Researcher: The target is the lysozyme inhibitor LprI N-terminal domain-containing protein from Rahnella.

Target sequence: MKTFTAILSLALLTGTVHAEVCTQNEATAADLAIDNLSTWKAIYDNYTAYKQCDDGSIAEGNSEAIARMFADKWKETGKLQSLIDRDPTFEEYVLRHIDSTLDTDDLTQIAKLSSHSCPTRNKPFCSKLFAAVQAVEKQD

Starting minibinder: RRLLRRRRRRERLKRQLAQQRERFRQFLRKFRSPDPSDDDRRFQRRISERFERRLERFVRRRLRRR

Folding the sequences together gives this model.
Amino acid sequence: MKTFTAILSLALLTGTVHAEVCTQNEATAADLAIDNLSTWKAIYDNYTAYKQCDDGSIAEGNSEAIARMFADKWKETGKLQSLIDRDPTFEEYVLRHIDSTLDTDDLTQIAKLSSHSCPTRNKPFCSKLFAAVQAVEKQD
Amino acid sequence: RRLLRRRRRRERLKRQLAQQRERFRQFLRKFRSPDPSDDDRRFQRRISERFERRLERFVRRRLRRR
């Protein structure tokens, strides 16, 4: 009876440690995928497949793709919201890519769009997006 | 006042480029092998060349906006 409980607890801890290594082959694939991140669906699929590789130059490429979606394709933010609604962890992924590697002109535009052009459905996200931009500009 | 804004933008761009190159070097350290194979060298070359192309596009976009 006592040994059964201890074994179950240890198995759960062991199960949670497994999967966050980016292999060289995965890094190659993640790097190549950056060229194709021109829709929120493509960015989401990239996130599910390669988030373990989201570091260094790959993270910078992901941040640029995300900035391009906001700055150049703001009308697509409803599609982003639908993905966040299905998978809330994607929201945090998108927001952390608003960082100091981005062009300051893009950050200014994103702040303007999120505060002045936010669709009603997206307002909770836009508030977080605006705050993420402000946090980056505060560090500068 | 236009000259001061241009100087601040250029200095910021220089800092961004230096930061991106340092982060790339740190990223590459994750894949460093004490005895690199031909595959390891091809990986390093390919990912470095693609990093430089992305960095050049970033700079070019900023110059086009000016």
């Amino acid at each position: 009876m006592k040994t059964f409980t201890a074994i179950l607890s240890l198995a759960l801890l062991t199960g949670t440690v497994h999967a966050e290594v980016c292999t060289q082959n995965e890094a190659t694939a993640a790097d190549l995928a950056i060229d194709n991140l021109s829709t929120w669906k493509a960015i989401y699929d990239n996130y599910t497949a390669y988030k373990q590789c989201d570091d260094g130059s790959i993270a910078e490429g992901n941040s640029e793709a995300i900035a391009r979606m906001f700055a150049d394709k703001w009308k697509e933010t409803g599609k982003l919201q639908s993905l966040i609604d299905r998978d809330p962890t994607f929201e945090e992924y998108v927001l952390r890519h608003i960082d100091s590697t981005l062009d300051t002109d893009d950050l200014t535009q994103i702040a303007k769009l999120s505060s002045h052009s936010c669709p009603t459905r997206n307002k909770p996200f836009c508030s977080k997006l605006f705050a993420a931009v402000q946090a980056v500009e505060k560090q500068d | 006042r236009r000259l001061l804004r241009r100087r601040r933008r250029r200095e910021r761009l220089k800092r961004q480029l230096a930061q991106q190159r340092e982060r790339f070097r740190q990223f590459l350290r994750k894949f460093r092998s004490p005895d690199p194979s031909d595959d390891d060298r091809r990986f390093q070359r390919r990912i470095s060349e693609r990093f430089e192309r992305r960095l050049e596009r970033f700079v070019r976009r900023r110059l086009r906006r000016r």

All structures and binding outcomes here are computed predictions, not measurements.

What does F58->L, in the binder's second helix, do?

Modeller: It is predicted to improve binding. Binder F58 only grazes target T101, and L58 only grazes target E64. Nearby, binder R62 gains a salt bridge to target E64 and packing against L102, while binder Q19 loses its hydrogen bond to target S100. The smaller leucine may give R62 room to settle against the target. L58 enters the working design.

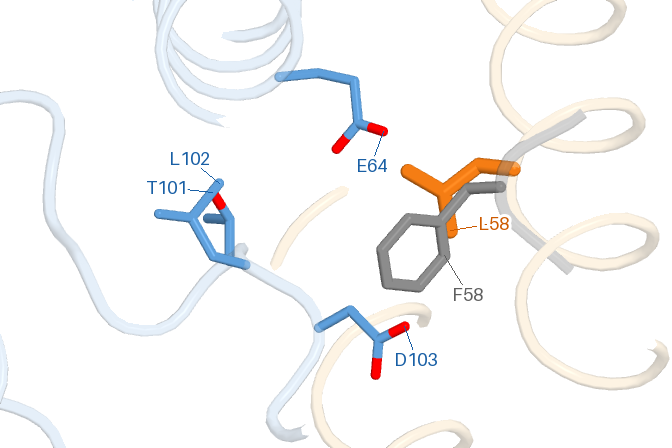
F58->L near target E64, T101, L102 and D103, with the old side chain gray, the new one orange and target residues blue. In every panel, a dashed line is a polar contact in that particular model; the discussion ignores those that don't recur across predictions.

Researcher: What about L28->V, in the first helix?

Modeller: Predicted binding is about the same. Neither leucine nor the shorter valine keeps a steady contact with the target, so L28 stays.

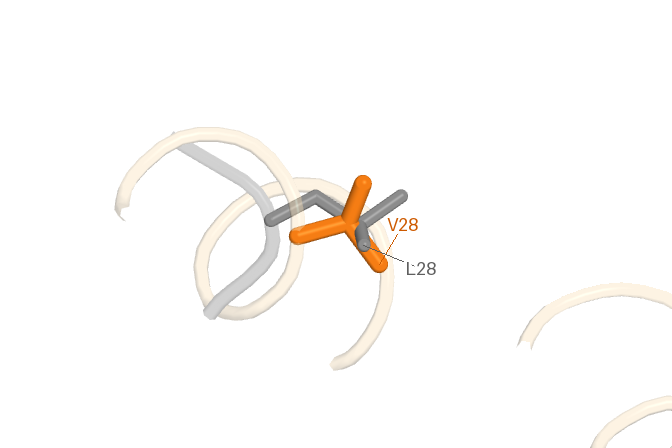
L28->V, with no target residue close enough to be drawn.

Researcher: How does D40->E/F43->R fare in the second helix?

Modeller: It brings a large predicted loss. Binder D40 hydrogen-bonds to target Q24, which the longer E40 merely brushes. Binder F43 rests against target Q24 and A27, whereas R43 lies against T28. Binder R50 also loses its hydrogen bond to the backbone of target D31, although binder F27 picks up target A27. A flexible, charged arginine may be a poor replacement for a ring covering alanine, but neither substitution is isolated. Both are dropped.

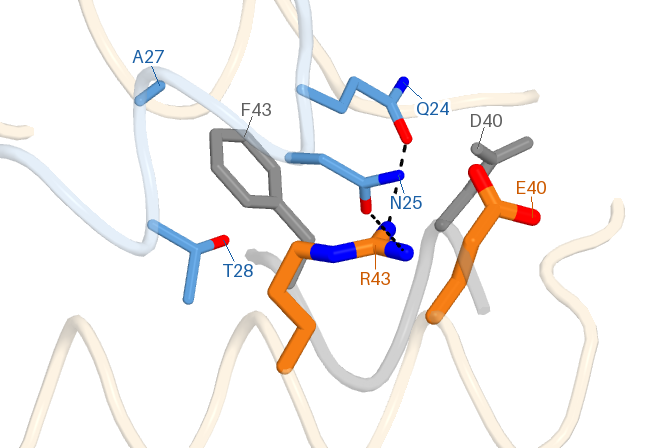
D40->E/F43->R beside target Q24, N25, A27 and T28.

Researcher: And Q20->H, in the first helix?

Modeller: The calculation disfavors it. Like the glutamine, binder H20 sits against target E60 and T101, and it even adds a hydrogen bond to E60. The contacts do not explain the loss, and an extra hydrogen bond is evidently no guarantee of a gain. The working design keeps Q20.

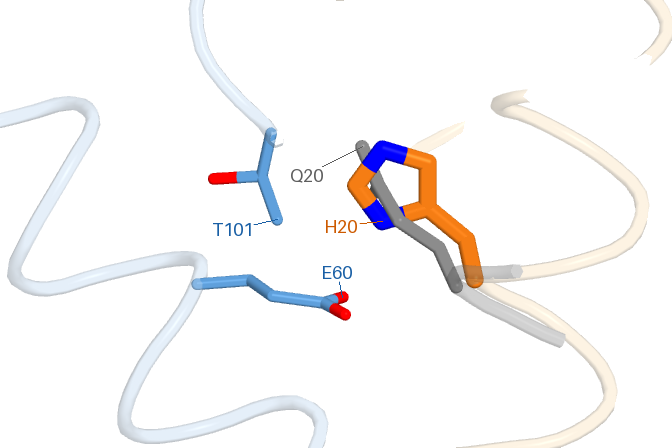
Q20->H beside target E60 and T101.

Researcher: What happens with F27->L, further along that helix?

Modeller: The prediction hardly moves. Binder F27 covers target D55, G56 and I58, while leucine reaches only I58. Meanwhile, binder R23 comes against target G56 and E60, and binder Q19 regains its hydrogen bond to target S100, which may compensate. F27 is retained.

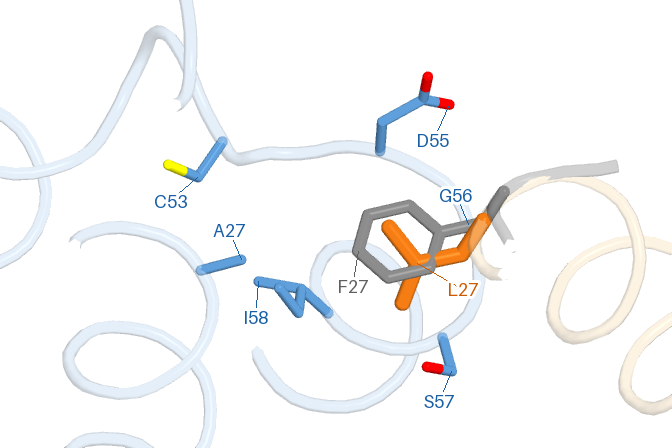
F27->L among target A27, C53, D55, G56, S57 and I58.

Researcher: The next round tries R50->P in the second helix. What follows?

Modeller: The design is predicted to bind much more weakly. Binder R50 forms salt bridges to target D31 and D35, hydrogen-bonds to the D31 backbone, and lies along D31 and L32. Proline keeps only the packing. Binder R54 takes over the backbone bond, and binder R46 and I47 gain contact with target T28 and A27, respectively, but these do not make up the difference. Losing a positive charge at this acidic patch is a likely cause, and proline, which has no backbone amide hydrogen, may also strain the helix. R50 stays.

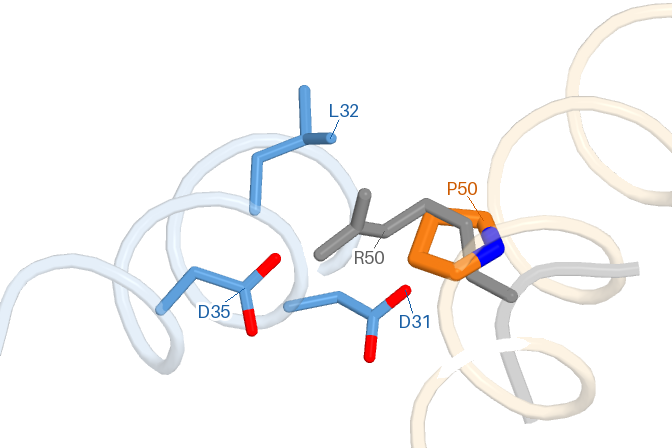
R50->P beside target D31, L32 and D35.

Researcher: What does D39->E do, earlier in the same helix?

Modeller: It is neutral in silico. The binder side chain grows longer and keeps its charge, but still only skims target Q24. It is not carried forward.

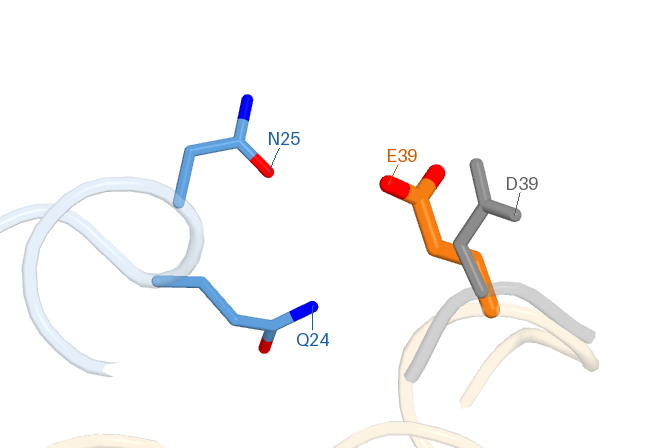
D39->E near target Q24 and N25.

Researcher: How about F31->I, in the first helix?

Modeller: There is no clear predicted change. Binder F31 nestles against target C22, Q24 and A27. I31 meets target C22, T23 and Q24, and adds a backbone hydrogen bond to Q24. This patch seems to accept a branched hydrophobic side chain as well as an aromatic one. The working design keeps F31.

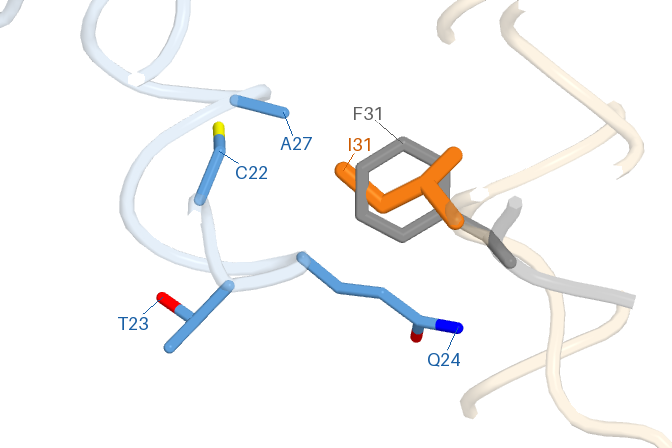
F31->I beside target C22, T23, Q24 and A27.

Researcher: And R66->K, at the binder's C-terminus?

Modeller: The calculation has no real preference. Neither basic residue makes a lasting contact with the target from this position beyond the helix, and R66 remains.

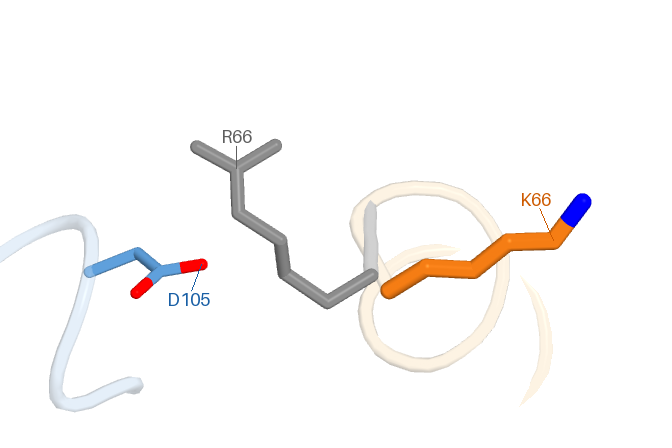
R66->K near target D105.

Researcher: What comes of R62->N, late in the second helix?

Modeller: It is predicted to impair binding. Binder R62 has a salt bridge to target E64, a hydrogen bond to the T101 backbone, and packing against L102 and D103. The short, neutral asparagine retains just a glancing contact with D103. Binder R54 also leaves target I34, while binder R65 gains a salt bridge to target D105 and binder Q19 a hydrogen bond to target S100. The site appears to need arginine's reach and charge, so R62 is kept.

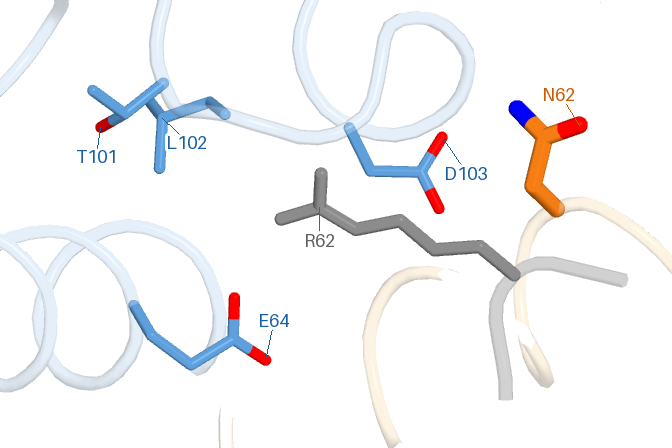
R62->N beside target E64, T101, L102 and D103.

Researcher: What does F24->H do in the first helix?

Modeller: It outperforms the working design in silico. Binder F24 leans on target S57, and histidine preserves that packing while adding a hydrogen bond to the same residue. Binder R23 also comes to rest on target E60. A ring with polar nitrogens plausibly suits serine better than a purely hydrocarbon ring does. H24 joins L58 in the working design.

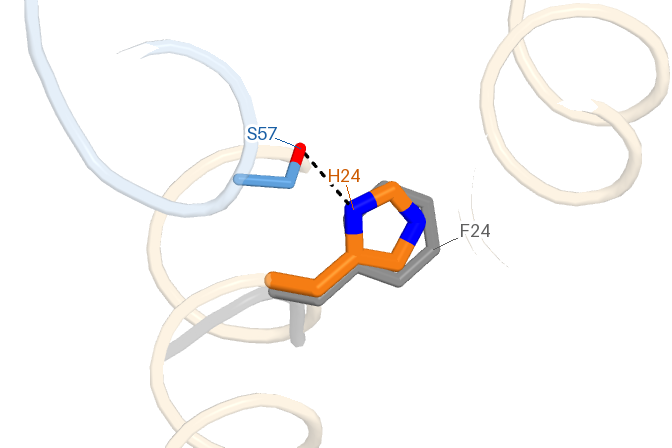
F24->H beside target S57.

Researcher: This round changes both helices, with R23->K/R54->S. What is the result?

Modeller: The pair is strongly disfavored by the calculation. Binder R23 has packing and a salt bridge with target E60, but K23 holds no steady contact. Binder R54 pairs with target D31 and lies against I34, whereas S54 hydrogen-bonds to target E60 instead.

The binder also shifts on the target. Binder R46 now pairs with target D31, but binder R9, Q16 and H24 lose their polar links to target D105, L102 and S57, respectively. The arginines may help hold the binder in place, though their separate shares are unknown. Neither substitution is kept.

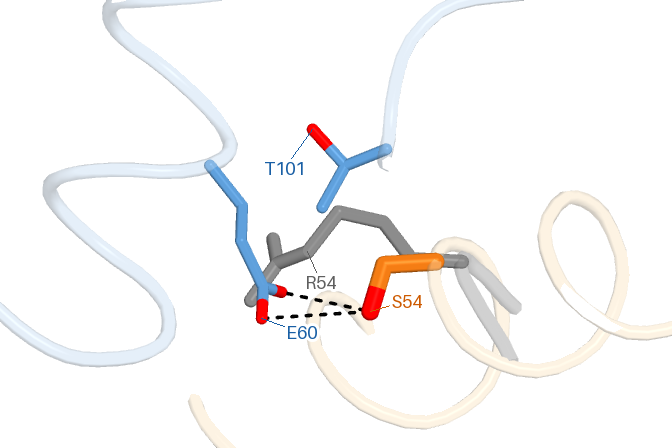
R54->S near target E60 and T101, with the old binder laid onto the new pose.

Researcher: What about D39->E/R61->E, toward opposite ends of the second helix?

Modeller: Predicted binding is essentially unchanged. Binder E39 only brushes target Q24 and N25. Binder R61 has a salt bridge to target E64 but also presses against the positively charged target R68, and E61 gives up both. Losing an attraction and a repulsion together may roughly cancel out. The working design stays as it is.

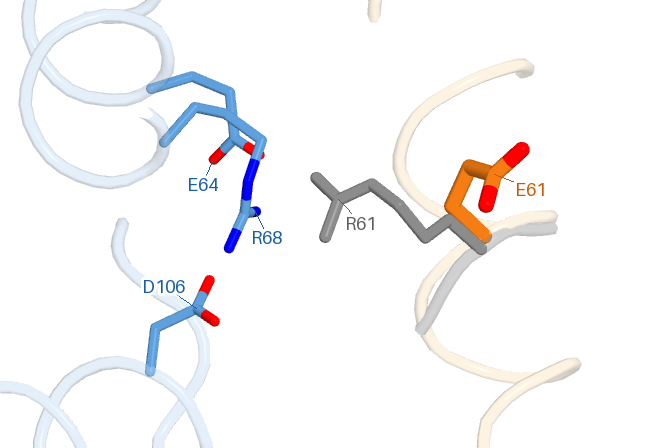
R61->E near target E64, R68 and D106.

Researcher: How does R66->I fare at the C-terminus?

Modeller: It performs about equally in silico. Hydrophobic isoleucine, like arginine and lysine, finds no stable partner on the target. It is not adopted.

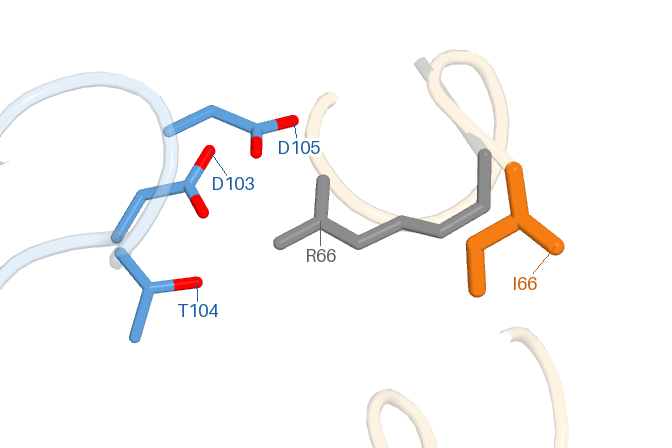
R66->I near target D103, T104 and D105.

Researcher: And D39->M, in the second helix?

Modeller: It gives neither a predicted gain nor a loss. Methionine touches target Q24 as lightly as aspartate does, suggesting that charge matters little at this peripheral position. Binder D39 stays.

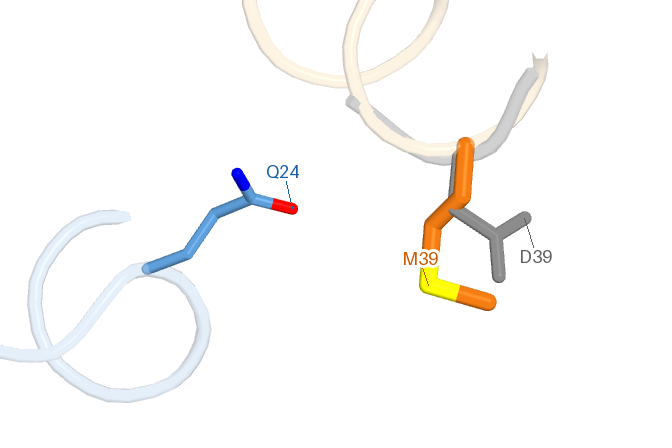
D39->M near target Q24.

Researcher: What happens with Q20->M/R23->D, both in the first helix?

Modeller: The design is predicted to bind more tightly. In the working design, binder Q20 contacts only target E60, whereas M20 spans E60 and T101. Binder D23 lies against target G56 and E60, trading arginine's salt bridge to E60 for a nearby like charge. Binder F27 exchanges target G56 for A27, and binder F31 adds target T23.

Flexible, nonpolar methionine may fit the carbon-rich parts of E60 and T101 better than histidine, which reaches the same residues, and better packing may outweigh the repulsion. Neither substitution is tested alone, however, so the credit belongs to the pair. Both are carried forward.

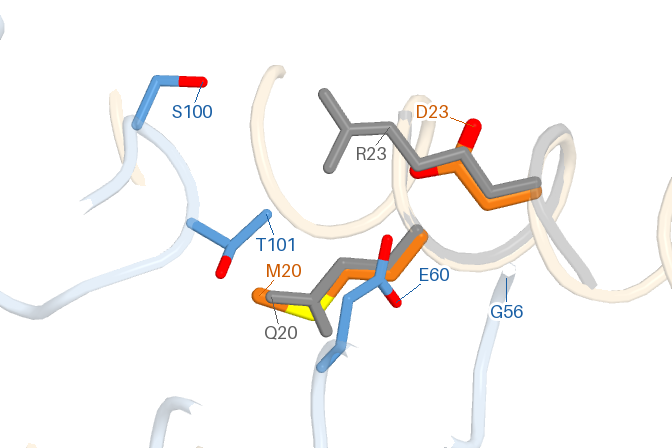
Q20->M/R23->D beside target G56, E60, S100 and T101.

Researcher: Which design is best overall?

Modeller: The one carrying Q20->M/R23->D/F24->H/F58->L, which shows a large predicted gain over the start and has a confidently modelled interface.

Final sequence: RRLLRRRRRRERLKRQLAQMREDHRQFLRKFRSPDPSDDDRRFQRRISERFERRLERLVRRRLRRR

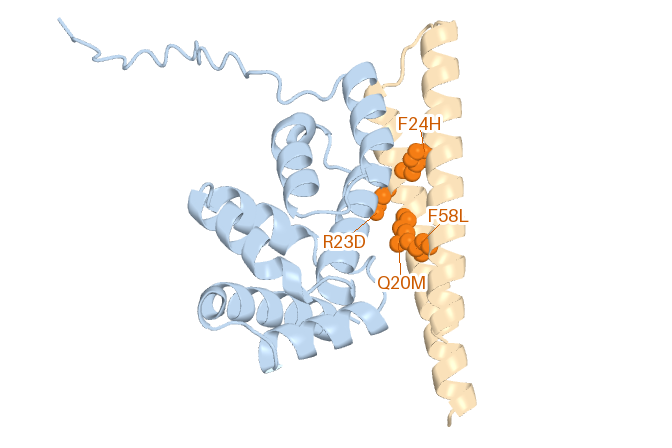
The whole final complex, with the target pale blue, the binder pale orange and side chains that differ from the start as orange spheres.

Researcher: What does this target want from a binder?

Modeller: The predictions favor long, positive side chains facing its acidic patches. Binder R50 engages target D31 and D35, and binder R62 reaches target E64 and the T101 backbone. Binder R54, at target D31 and I34, probably belongs with them, although it is changed only as part of a pair. Not every salt bridge is needed, since those of binder R23 and R61 are lost in designs that hold level or improve.

They also favor hydrophobic cover from binder F27, F31 and F43 around target Q24, A27 and I58, with leucine tolerated at 27 and isoleucine at 31. Binder position 24 prefers a ring that can hydrogen-bond to target S57, position 58 prefers leucine to phenylalanine, and M20 with D23 is favored near target E60. Binder R9, Q16 and K30 add polar contacts that no substitution tests, while binder positions 28, 39 and 66 are indifferent to the changes tried.

The predictions argue against proline at binder position 50, a short neutral residue at 62, histidine at 20, and the pairs D40->E/F43->R and R23->K/R54->S. The largest predicted losses all come in rounds that replace a large side chain through which the second helix meets the target.